# Fitting a minibinder to a Rhodococcus phosphopantetheine-binding protein

A phenylalanine on one of the target's helices stands out at this site, with hydrophobic neighbours on one side and a glutamate on the other. The target is a phosphopantetheine-binding protein from Rhodococcus sp. BP22, possibly a single domain of it, and the binder has 84 residues.

Target sequence: PELGRKSEFRSPETVQQQKIADVFTELLDGRRIGIDESFFDLGGNSLVATRLVARVNAELGTGLRVLDLFEAPTIEELALRAESSEARGVRPVLGVVERPSVIPLS

Starting binder: NPPKSYAEMSPAERRRERKFEMALFLYENFEEAKKNGGRFSPRTEAVLRELLTPRQLRELKRMVREAEGESRSTMVRRFMRLLD

All structures and outcomes here reflect how a prediction sees the interface, and none comes from a laboratory. Mutations are always in the binder. Each variant is built from and compared with the reference, the best design so far.

## 1. E21K and E50I

On binder helix 1, E21 lies against target F40 and F70. On helix 2, E50 touches target R65 and hydrogen-bonds to the V66 backbone. Is this variant predicted to be better, worse or tied?

Result: Worse. No reliable placement emerges, so the new contacts are unknown. Isoleucine cannot make the side-chain hydrogen bond, which may contribute.

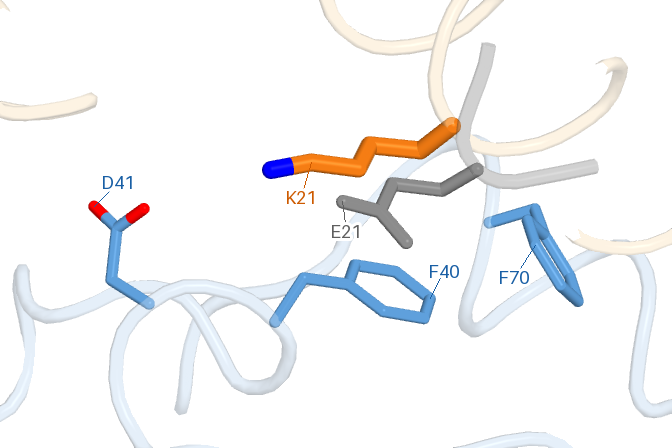
E21K beside target F40, D41 and F70, with the old side chain gray, the new one orange and target residues blue. Here and below, any dashes link polar atoms that lie close in one sampled model; the description keeps to bonds found in a majority of the models.

## 2. A7N and E28V

Binder loop residue A7 grazes target D36, while E28 on helix 1 hydrogen-bonds to target S46. Is the prediction a stronger binder, a weaker one or no change?

Result: Much weaker, with no dependable pose. Valine has no polar group to offer the serine, though A7N may share the blame.

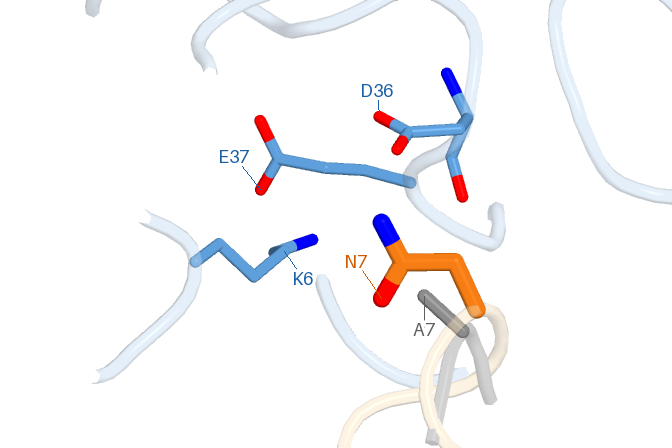
A7N, overlaid on the reference pose, near target K6, D36 and E37.

## 3. S5H and E50W

Binder S5, in a loop, only brushes target D41, and E50 meets target R65 and V66. Is this variant predicted to bind worse than the reference?

Result: Yes, far worse. The binder's position is uncertain. Tryptophan may be a poor substitute for a slender hydrogen-bond acceptor.

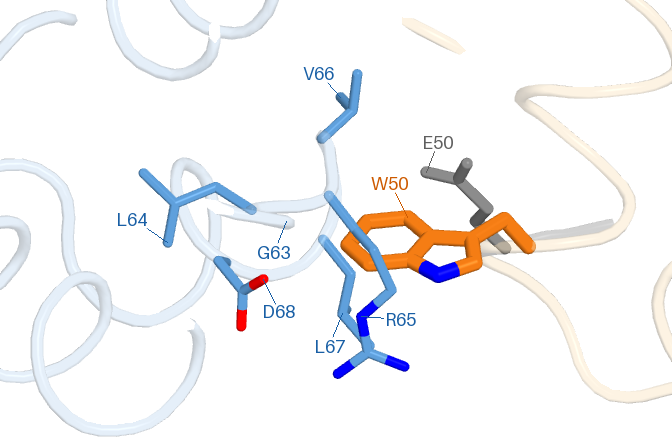
E50W, overlaid on the reference pose, near target R65, V66 and L67.

## 4. A7I and F25Q

Binder A7 sits at the edge by target D36, while F25 on helix 1 rests against target S46 and F70. Is predicted binding lower or higher?

Result: Much lower, and no clear complex forms in the model. Losing the contact between aromatic rings is a plausible cause, although A7I is not tested separately.

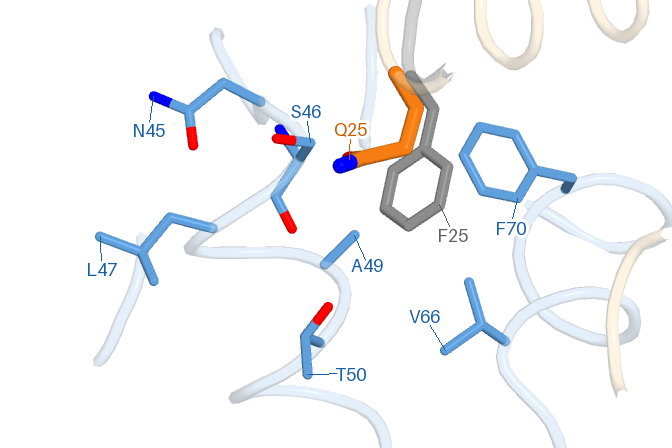
F25Q, overlaid on the reference pose, near target S46, A49 and F70.

## 5. R18Q and E21T

On helix 1, binder R18 touches target E71 and P73, and E21 covers target F40 and F70. Are these mutations likely to reinforce the interaction?

Result: No, they likely undermine it severely. The pose is unresolved. Threonine branches close to the backbone and may suit this helix poorly.

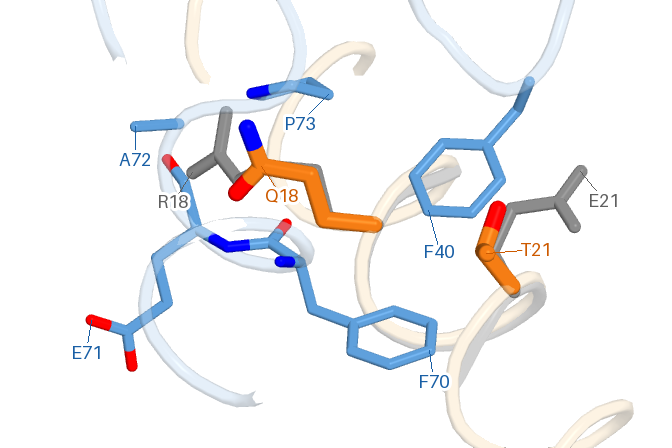
R18Q and E21T, overlaid on the reference pose, near target F40, F70, E71 and P73.

## 6. F25Y and E50R

Binder F25 contacts target S46 and F70, and E50 lies by target R65 and V66. Which tag does the prediction give: better, worse or tie?

Result: Worse by a wide margin, without a trustworthy pose. The new arginine may repel target R65, or the added hydroxyl may lack room.

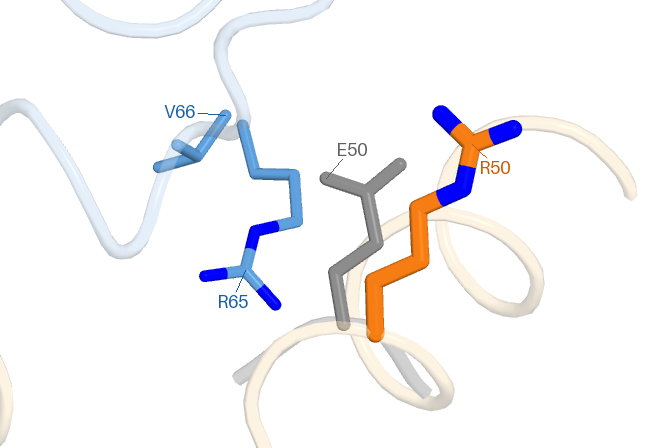
E50R, overlaid on the reference pose, near target R65 and V66.

## 7. E28V and E50A

Both binder glutamates make hydrogen bonds, E28 to target S46 and E50 to the target V66 backbone. Is the expected binding stronger, weaker or unchanged?

Result: Far weaker. The model cannot settle on a placement, perhaps because neither replacement can supply those bonds.

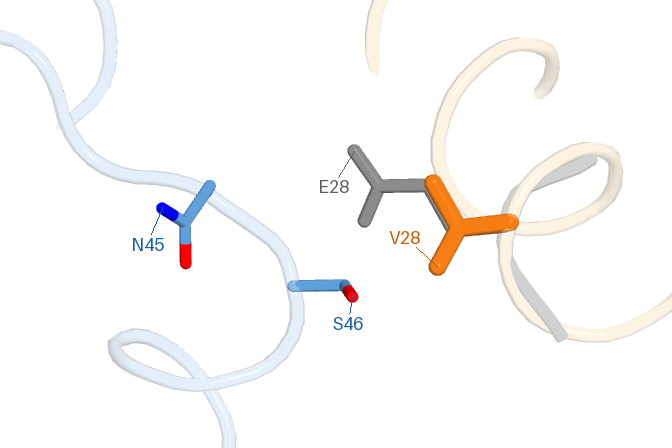
E28V, overlaid on the reference pose, near target N45 and S46.

## 8. Y6F and V47D

Binder loop residue Y6 nestles against target S38, P73 and T74, with a backbone hydrogen bond to D41. V47 on helix 2 touches target V66. Is the variant modelled as worse than the reference?

Result: Yes, much worse, with no credible pose. A charge against hydrophobic V66 is probably costly, and the missing tyrosine hydroxyl may also matter.

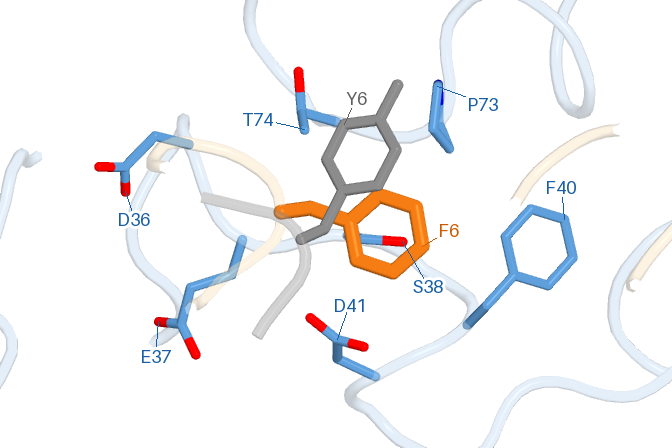
Y6F, overlaid on the reference pose, near target S38, D41, P73 and T74.

## 9. E21N and M22K

Binder E21 touches target F40 and F70, and its helix neighbour M22 also touches F70. Does predicted binding fall or rise?

Result: It rises greatly, and this variant becomes the reference. N21 keeps both ring contacts, while K22 lies along F70 and forms a salt bridge with target E71. Binder R18 also pairs with E71, though it leaves target P73, and binder L51 leaves target V66. Removing a negative charge and adding a positive one probably suits this aromatic patch with its acidic rim, but the credit cannot be divided.

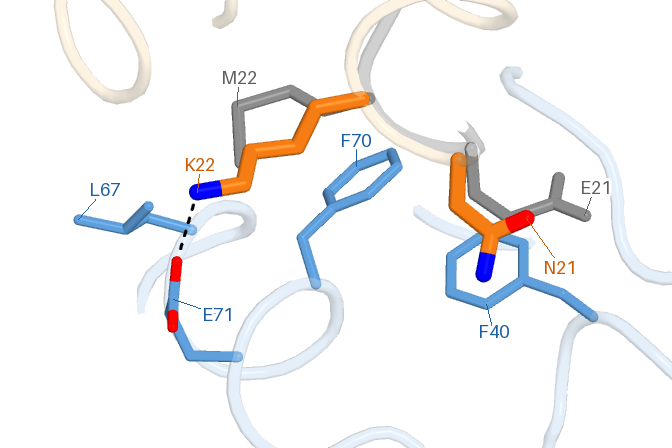
E21N and M22K beside target F40, L67, F70 and E71.

## 10. L24R and E50Q

Binder L24 on helix 1 has no lasting target contact, while E50 meets target R65 and the V66 backbone. Is the interaction likely to be reinforced?

Result: Yes, likely reinforced, and both mutations carry forward. Q50 hydrogen-bonds to the target L67 backbone, R24 stays clear of the target, and binder R18 loses its salt bridge. Glutamine keeps glutamate's reach without its charge, which may suit this stretch of backbone, though R24 could help indirectly.

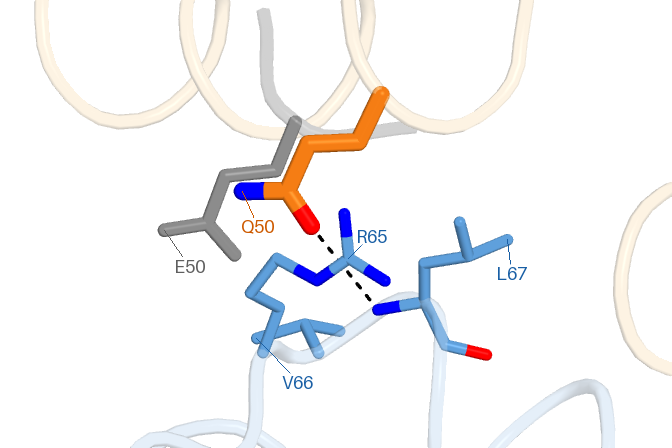
E50Q beside target R65, V66 and L67.

## 11. E28H and Q50E

Binder E28 now hydrogen-bonds to both the side chain and backbone of target S46, and Q50 to the target L67 backbone. Is the predicted verdict better, worse or a tie?

Result: Far worse. H28 makes no consistent contact, and E50 only skims target R65, V66 and L67. Losing both polar anchors probably outweighs the return of binder R18's salt bridge to target E71.

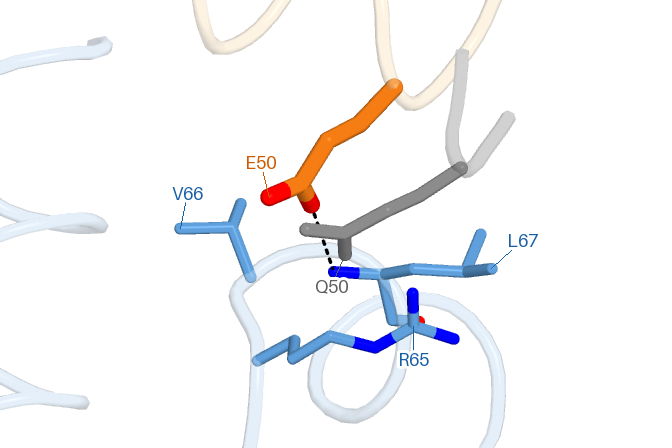
Q50E beside target R65, V66 and L67.

## 12. N21L and N29S

Binder N21 contacts target F40 and F70, while N29 on helix 1 grazes target S46. Does the prediction favor stronger binding, weaker binding or no change?

Result: Weaker. L21 retains only F40, and S29 has no regular partner. Binder Y6 gains target E77, but E28 loses its hydrogen bonds to target S46, which may explain the decline.

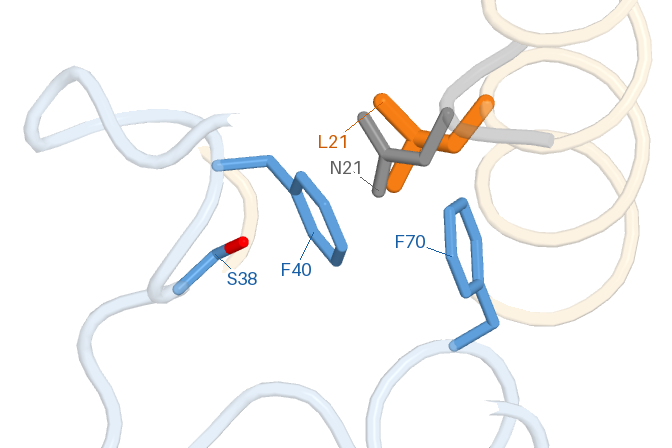
N21L beside target S38, F40 and F70.

## 13. E17H and E28Y

Binder E17 on helix 1 sits near the like-charged target D41, and E28 holds target S46. Is this variant expected to bind worse?

Result: Yes, worse. H17 hydrogen-bonds to target S38, and Y28 leans on target L47. Binder Y6, F25 and Q50 also gain contacts, but these apparently cannot make up for the glutamate's bonds to S46.

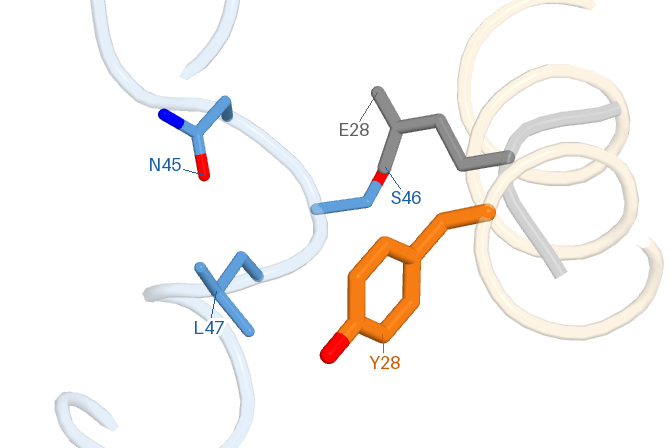
E28Y beside target N45, S46 and L47.

## 14. R18M and N29Y

Binder R18 touches target E71 without a salt bridge, and N29 just reaches target S46. Is computed binding lower or higher?

Result: Higher, making this the new reference. M18 spans target F70 and E71, and Y29 settles against target S46. Binder F25 gains target F40 and N45, and Y6 gains target E77, while K22 loses its salt bridge. Broader packing seems to repay that loss, although neither mutation is isolated.

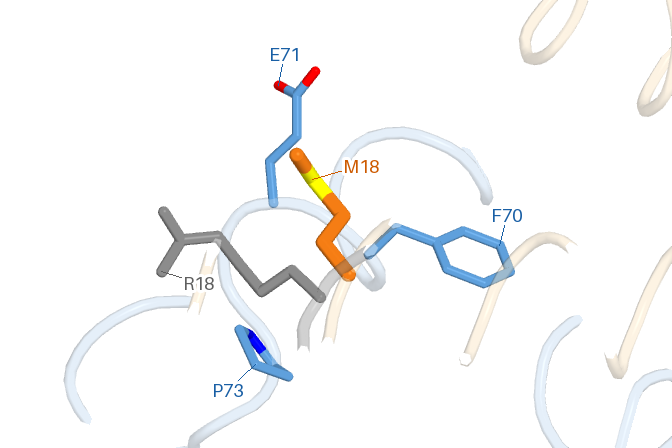
R18M beside target F70, E71 and P73.

## 15. N21Y and V47I

Binder N21 meets target F40 and F70, and V47 meets target V66. Are these mutations likely to reinforce the interaction?

Result: No, they likely leave it about as it is, so the reference stays. Y21 touches only F40, and I47 keeps V66. Binder M18 trades target E71 for F40, F25 gains target V66, and E28 loses target N45. The gains and losses may cancel.

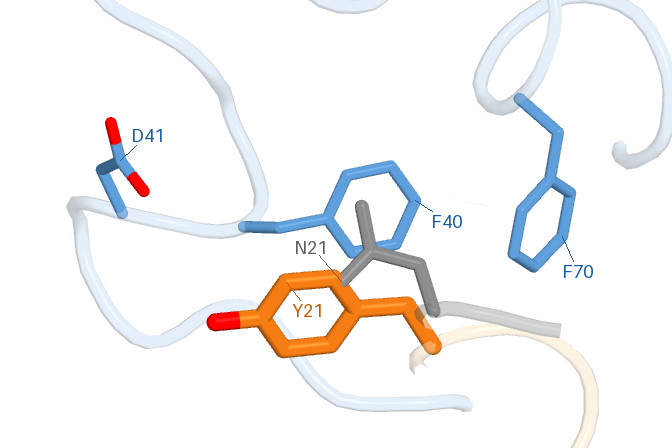
N21Y beside target F40, D41 and F70.

## 16. M18W and N21V

Binder M18 lies on target F70 and E71, and N21 on target F40 and F70. Is the variant predicted to be better, worse or tied?

Result: Far worse. Both replacements keep the same partners, binder K22 regains its salt bridge, and E28 loses target N45. These contacts do not explain so large a drop. Tryptophan's bulk or valine's branching may strain the fit.

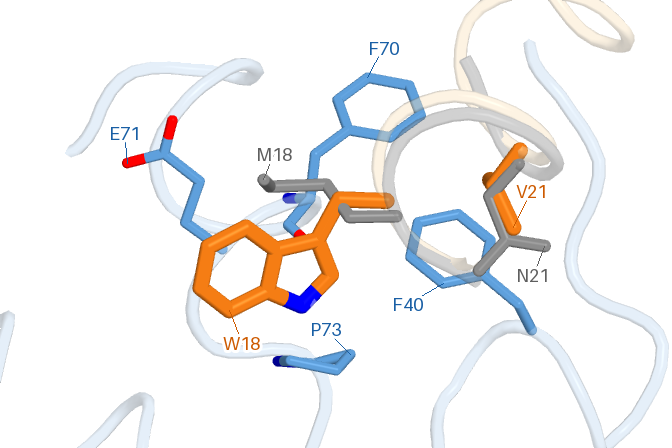
M18W and N21V beside target F40, F70, E71 and P73.

## What this target wants

The best design is variant 14, carrying R18M, E21N, M22K, L24R, N29Y and E50Q. Its modelled interface is confident, and it is predicted to bind far better than the start.

Final binder: NPPKSYAEMSPAERRREMKFNKARFLYEYFEEAKKNGGRFSPRTEAVLRQLLTPRQLRELKRMVREAEGESRSTMVRRFMRLLD

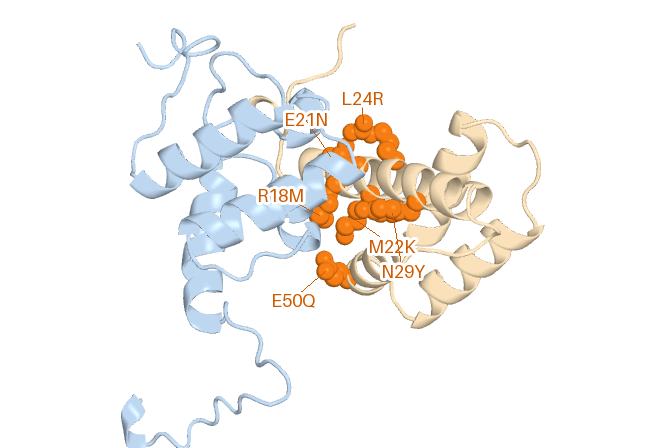
The final complex, with the target pale blue, the binder pale orange and the side chains that differ from the start as orange spheres.

Because mutations come in pairs, single-position preferences are inferences. The predictions favor surrounding target F70 with flexible M18 and K22, compact neutral N21, aromatic F25 and hydrophobic L51. At target S46 they favor the hydrogen bonds of binder E28, with Y29 alongside. By target V66 and L67, they favor glutamine at binder position 50 for backbone hydrogen bonds, and valine or isoleucine at 47. Binder Y6 holds the other edge, with its ring against target P73 and a hydrogen bond to E77.

The predictions argue against replacing binder E28, since every variant that does so fares worse. Also suspect are changes to F25, branched threonine or valine at 21, tryptophan at 18, aspartate at 47, and hydrophobic or positive side chains at 50. A salt bridge to target E71 appears optional, as the best design does without one.